Scientist: A phenylalanine sits on a helix of our target, Phenylacetic acid degradation B, flanked by a valine and a pair of arginines. A 70-residue minibinder is modelled against this site.

The target is: METQWPRWEVFKQDAPKRPHQAIGTVHATDPEHALLVARNVFVRRPSAVSLWVAPADRVLTVTQEELQGGRREEASAAKDAQRFQVFCKTSHKQSLAFADHQGEVRARSPWEALARAQETFAVATPLAWMIVPEDAIVRTRDEDAPSWFDPARTKTYKQQSAYGTVSAAPRAKARPGGV

The starting binder is: GLLEEQKERLEEFLREREFEDFDEFEDAFYEYLQYYYNYFYYNLGDLEGFYEFTEYLYDLYDEFYYEYFQ

Folding the sequences together gives this model.
């Protein structure tokens, strides 16, 4: 099998009093690798204080159109309530990619969490919801933030490619000739 | 080359589009960032090339930021 890395949803916090926002996805072999790739891709300027990543296959994403067209039921629920982080994409002014963190709910399944989120958070124009199990989230630590985000402006792609370059998949470009 | 043409077309598109505010620009910027990341990852298999390509994109980001917050 070719080396195809799992996809990770990326959530970025620009400042301590701003919510995390879903900003895109990356490919990586593990969550620490995913945080590094996410930093290189999405945080090339010092505008972040935190990143979260979660495996994309653990994230329930449902558009308003899908909800209106029919509901999907999960086959089973956990015995105990678990924490879910809730993101919601709102108004056409934010209609592109961004979904803002709304808060958390407790539920026994992602679909139950979605129902509770719709009841709990007063969102004026919900376009889509993202439901993320808390136990699937890996975060940059606050104590590490200065070293993580200040150097991102100056890091080269080679430092990030220590995880992101797979010798069997893409071929490294020949380095340009020196001077 | 083709990469230079893509840079020029993207810059022209971003400049021609009338954004209401910087947040709207930023949404579009990250949408294109995701698009090109996927293109380089899936079609070219070349994340190093993507990082080189995005150096220009982040220079554009800085120019737009300066224009909005000068």
């Amino acid at each position: 099998m070719e080396t195809q890395w799992p996809r990770w949803e990326v959530f970025k916090q620009d400042a301590p009093k701003r919510p995390h926002q879903a900003i895109g996805t990356v490919h990586a072999t593990d969550p620490e690798h995913a945080l590094l790739v996410a930093r290189n891709v999405f945080v090339r300027r010092p505008s972040a204080v935190s990143l979260w990543v979660a495996p994309a296959d653990r994230v329930l994403t449902v558009t308003q159109e899908e909800l209106q067209g029919g509901r999907r039921e999960e086959a089973s629920a956990a015995k105990d309530a678990q924490r879910f982080q809730v993101f919601c994409k709102t108004s056409h002014k934010q209609s592109l990619a961004f979904a803002d963190h709304q808060g958390e709910v407790r539920a026994r399944s992602p679909w139950e969490a979605l129902a509770r989120a719709q009841e709990t958070f007063a969102v004026a124009t919900p376009l889509a919801w993202m439901i993320v199990p808390e136990d699937a989230i890996v975060r940059t630590r606050d104590e590490d933030a200065p070293s993580w985000f200040d150097p991102a402006r100056t890091k080269t792609y080679k430092q990030q490619s220590a995880y992101g370059t797979v010798s069997a998949a893409p071929r490294a470009k020949a380095r340009p000739g020196g001077v | 080359g083709l990469l230079e043409e893509q840079k020029e077309r993207l810059e022209e598109f971003l400049r021609e589009r009338e954004f209401e505010d910087f947040d709207e620009f930023e949404d579009a910027f990250y949408e294109y960032l995701q698009y090109y990341y996927n293109y380089f990852y899936y079609n070219l298999g070349d994340l190093e090339g993507f990082y080189e390509f995005t150096e220009y994109l982040y220079d554009l980001y800085d120019e737009f930021y300066y224009e909005y917050f000068q």

How do they meet?

Colleague: That phenylalanine is target F42, and Y30 and L33 of the binder's second helix rest against it. Binder Y37, Y41 and Y42 gather around target H27, while the third helix covers target N40, V41, R44 and R45. All the structures and binding effects here are computed, and only experiments could confirm them.

Scientist: Binder Y51 lies against target N40. What does Y51F do?

Colleague: It is predicted to be neutral, so the starting design remains the template, the best design so far on which each mutant is built. The phenylalanine still meets target N40, suggesting that the hydroxyl adds little here.

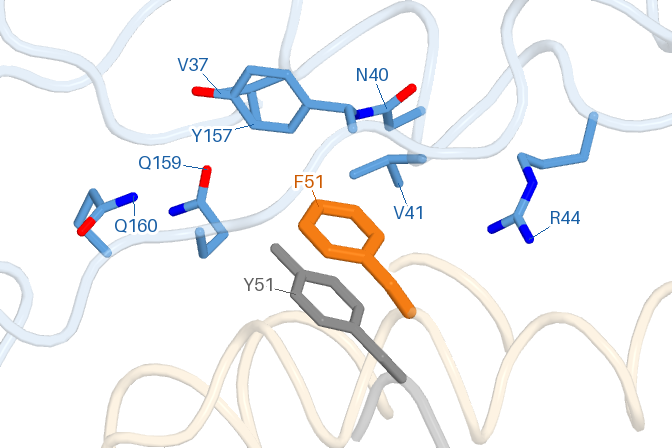
Y51F near target N40, V41 and R44, with the old side chain gray, the new one orange and target residues blue. Throughout, dashed lines are the polar contacts of just the one model drawn; the text follows the consensus of the predictions, so the two can differ.

Scientist: In the second helix, binder D27 touches target L96 and F98. What about D27Q?

Colleague: This mutant is expected to be a stronger binder and becomes the template. The pose adjusts, with the glutamine against target A97 and F98. A neutral amide probably suits this hydrophobic loop better than a carboxylate, which is costly to shield from water.

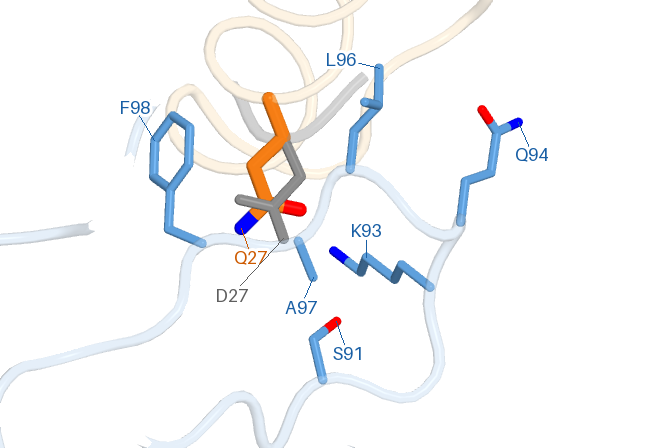
D27Q beside target L96, A97 and F98.

Scientist: And Q34N+Y58W? Binder Q34 hydrogen-bonds to the backbone of target T25. Binder Y58, in the third helix, bonds to the backbone of target V41 and leans on R44 and R45.

Colleague: The pair is predicted to be beneficial, and both are carried forward. Binder N34 hydrogen-bonds to the backbone of target I23 and T25 and touches F42. Binder W58 gives up the tyrosine's bond but spreads across target F42, R44, R45 and P46. Binder Q27 also gains a backbone bond to target A97. The shorter amide may fit the strand better, and the larger ring may bury more surface, but their contributions cannot be separated.

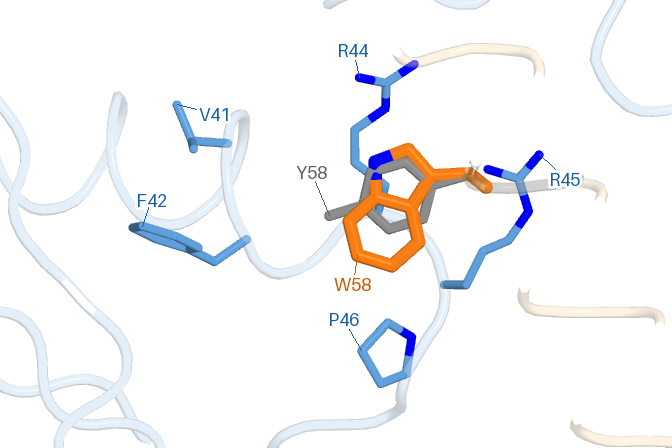
Y58W among target V41, F42, R44, R45 and P46, with the old binder laid onto the new pose.

Scientist: Binder T54 only grazes target R44, and the binder's terminal Q70 has no lasting contact. How does T54L+Q70G fare?

Colleague: The predicted effect is neutral, and neither is kept. The leucine brushes target N40 and V41, while the glycine stays unengaged. Binder L33 gains target V41, but binder Y51 loses it and binder W58 leaves target R45 and P46, so gains and losses may cancel.

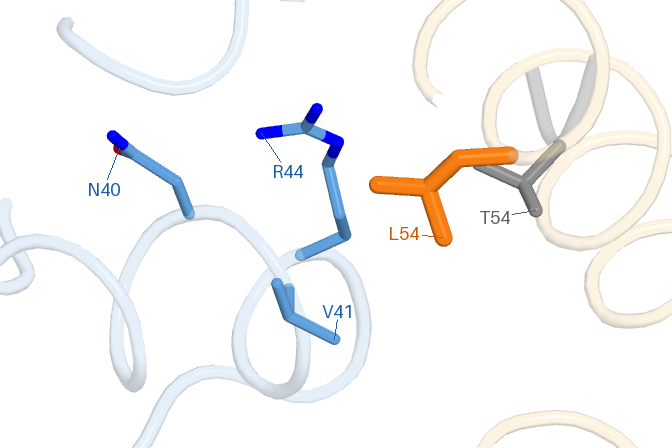
T54L beside target N40, V41 and R44.

Scientist: Take E11D+E20K+N38Q. Binder E11, in the first helix, and E20, in a loop, have no regular target partner, and binder N38 skims target H27.

Colleague: A weaker binder is expected, so the template stands. Binder Q38 skims target T25 instead, the other two still make no stable contact, and binder Q27 loses its bond to target A97. These small changes do not reveal which substitution is responsible.

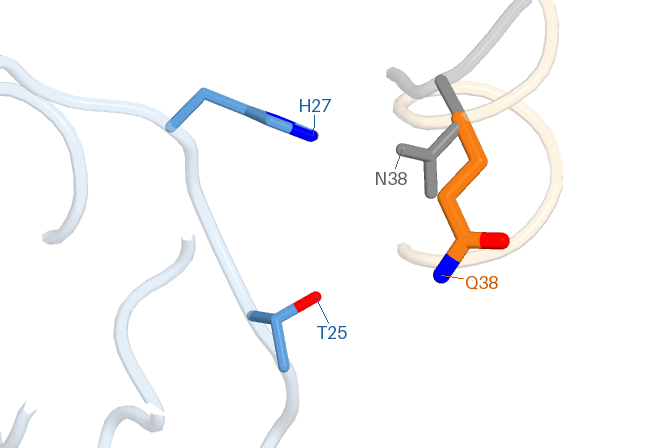
N38Q near target T25 and H27.

Scientist: What of Y32K+Y51F+T54L? Binder Y32 has no settled contact, Y51 now lies against target N40 and V41, and binder T54 grazes target R44.

Colleague: Together they are predicted to be beneficial, and all three enter the template. Binder K32 stays unengaged, F51 keeps the tyrosine's partners, and L54 lightly touches target N40, V41 and R44. As the pose moves, binder Y41 gains a hydrogen bond to the backbone of target E2, while the bond from binder Q27 to target A97 goes. A more hydrophobic face may suit target V41. Still, Y51F and T54L each appear in an earlier neutral mutant, so no single substitution earns the credit.

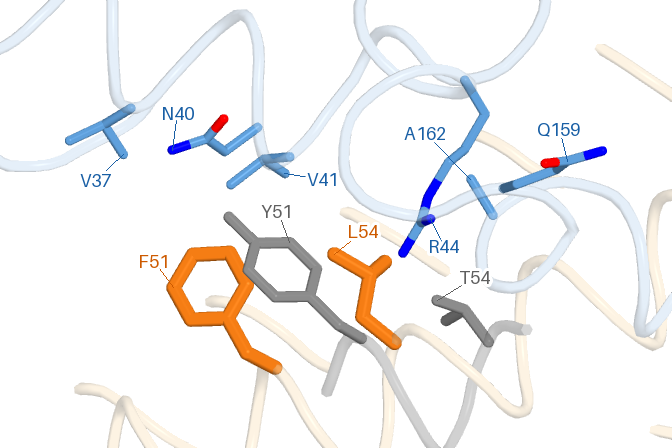
Y51F+T54L facing target V37, N40, V41 and R44.

Scientist: E8R reverses a charge in the binder's first helix, where E8 has no stable contact with the target. Does it matter?

Colleague: Predicted binding is essentially unchanged, and the template keeps E8. The arginine finds no partner either. Binder D62 settles against target R45 and binder Y41 loses its bond to target E2, to no apparent net effect.

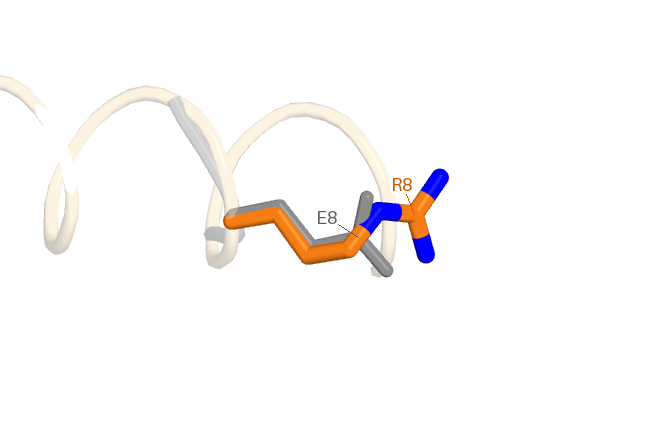
E8R, with the old binder laid onto the new pose and no target residue near enough to draw.

Scientist: And G1S, at the binder's N-terminus, where the glycine holds nothing on the target?

Colleague: It is predicted to be neutral and is left out. The serine is equally unengaged, which probably explains the result, although binder Q27 slips off target F98 and the bond to target E2 disappears again.

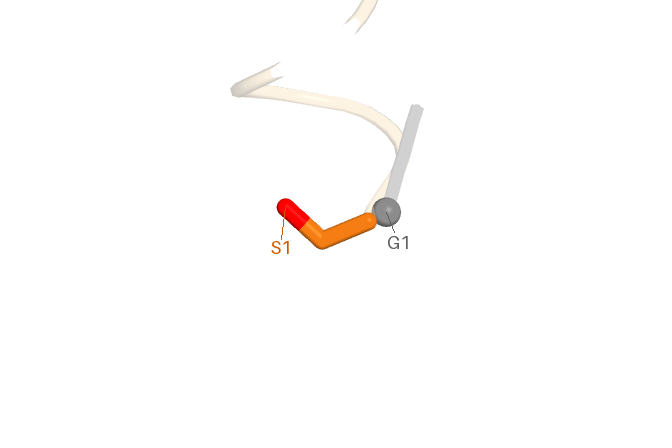
G1S, with the old binder overlaid on the new pose and no target residue in drawing range.

Scientist: Binder N34 bonds to the backbone of target I23 and T25 and touches F42. What happens with N34L?

Colleague: The mutant is expected to be a much weaker binder, so N34 stays. Leucine contacts target G24 and F42, but its side chain cannot form hydrogen bonds. Since it is about the size of asparagine, the likely cost is covering polar backbone groups on the target strand without giving them a partner.

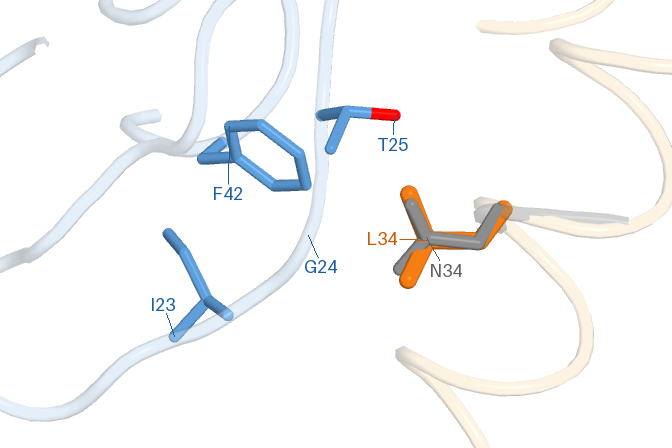
N34L beside target I23, G24, T25 and F42, with the old binder laid onto the new pose.

Scientist: Consider E4T+N34L+Y41N. Binder E4 has no lasting contact and N34 holds that strand. Binder Y41 bonds to the backbone of target E2 and rests on T3 and H27.

Colleague: This is predicted to be strongly deleterious, and the template is unchanged. No reliable placement of the binder emerges, so new contacts cannot be described. N34L alone could account for the loss, leaving the effects of the other two unknown.

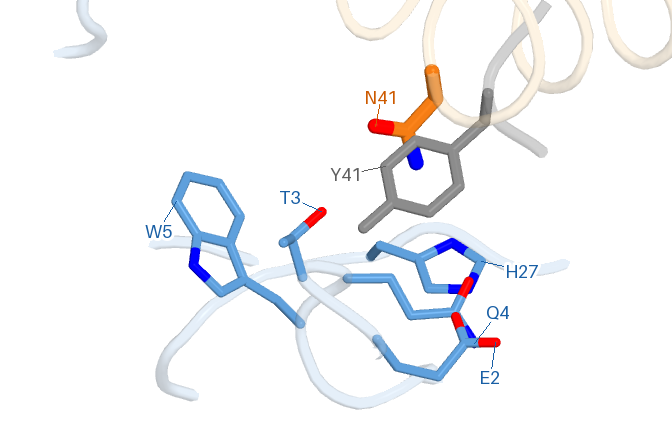
Y41N with target E2, T3, Q4, W5 and H27.

Scientist: Neither binder G1 nor E48, in the third helix, consistently reaches the target. How about G1S+E48G?

Colleague: Neutral is the prediction, and neither is adopted. Both new residues remain without steady partners, and the bond to target E2 is lost. Glycine can destabilize a helix, but no net penalty shows here.

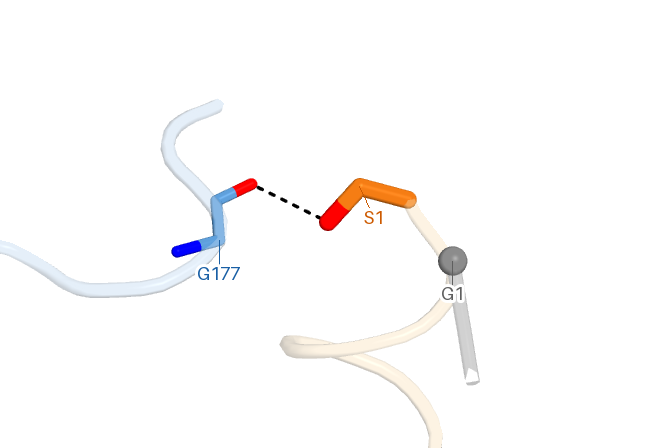
G1S near target G177, with the old binder laid onto the new pose.

Scientist: Farther along that helix, binder Y65 lies against target R45. What does Y65W give?

Colleague: It is expected to bind about as well as the template, which keeps Y65. The tryptophan has no persistent target contact, suggesting that the tyrosine's contact is dispensable.

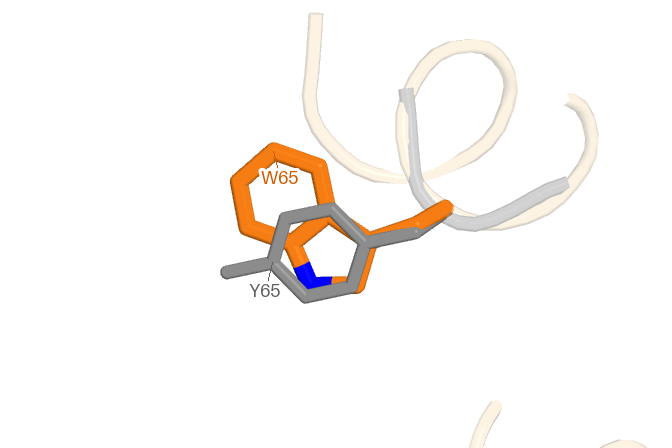
Y65W, with the old binder overlaid on the new pose and no target residue close enough to show.

Scientist: Binder L54 only brushes target N40, V41 and R44. What about L54A?

Colleague: That substitution is predicted to be deleterious, so L54 is retained. Alanine brushes only target R44, while binder L33 and Y37 pick up packing against target V41 and H27, respectively. With threonine and leucine comparable in the earlier T54L+Q70G mutant, this position may simply need more bulk than a methyl group.

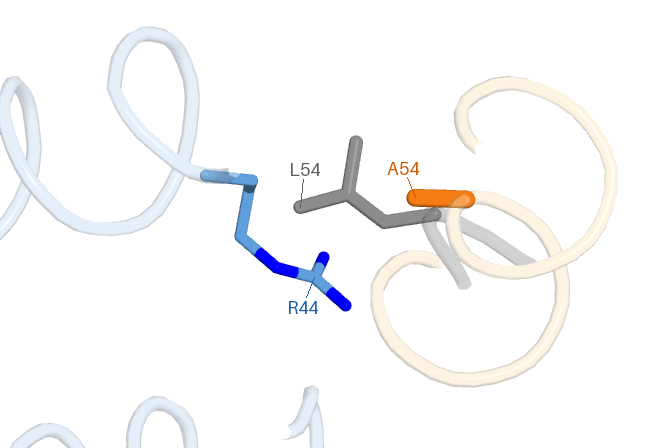
L54A near target R44, with the old binder laid onto the new pose.

Scientist: And F53L+Y56D? Neither of these third-helix aromatics on the binder has a regular target contact.

Colleague: The prediction is a weaker binder, and both aromatics stay. Their replacements do not engage the target either. Binder E55 loses its salt bridge to target R44 and the bond to target E2 goes, though binder W58 gains a backbone bond to target V41. The rings may support the binder's own fold, but the contacts do not establish that.

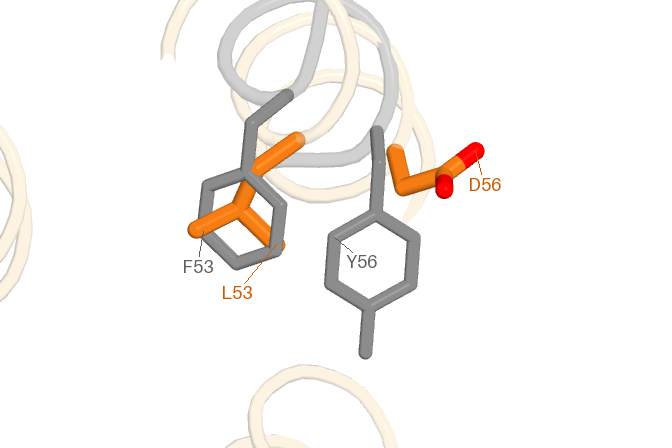
F53L+Y56D, with the old binder overlaid on the new pose and no target residue near enough to draw.

Scientist: Binder E24 skims target Q94 and S95, and binder E55 pairs with target R44. What does shortening both, E24D+E55D, do?

Colleague: It is predicted to be neutral, leaving the template as it is. Binder D24 loses those faint contacts, but D55 keeps the salt bridge to target R44. Either length of acid apparently serves there.

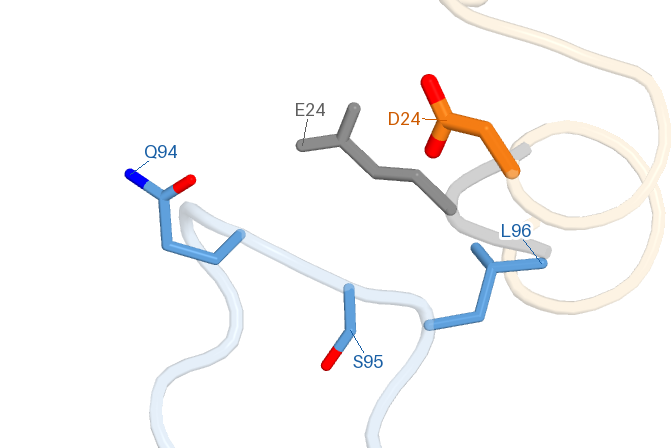
E24D beside target Q94, S95 and L96.

Scientist: Which design comes out best overall?

Colleague: The one carrying D27Q+Y32K+Q34N+Y51F+T54L+Y58W. It is expected to be a much stronger binder than the starting design, and its interface is modelled with confidence.

Its sequence is: GLLEEQKERLEEFLREREFEDFDEFEQAFYEKLNYYYNYFYYNLGDLEGFFEFLEYLWDLYDEFYYEYFQ

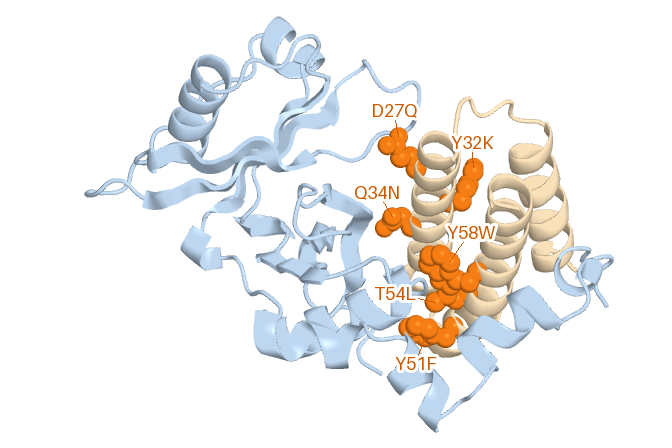
The final complex, with the target pale blue, the binder pale orange and side chains that differ from the start as orange spheres.

Scientist: So what does this target want from a binder?

Colleague: Most clearly, the predictions favor a small amide at binder position 34, hydrogen-bonded to the backbone of target I23 and T25. They also favor glutamine over aspartate at binder position 27, against target A97 and F98.

Aromatic and hydrophobic side chains carry much of the remaining modelled interface. Binder Y30, L33 and W58 surround target F42; binder Y37, F50 and F51 cover target V41, with L54 nearby; and binder Y37, Y41 and Y42 engage target H27. Acids at binder positions 55 and 62 pair with target R44 and R45. Many of these positions are never varied alone, so their importance is inferred from the structure.

The predictions argue against leucine at binder position 34, alanine at 54, and the combinations F53L+Y56D and E11D+E20K+N38Q. Those last cases caution against assuming that a residue with little target contact is free to change.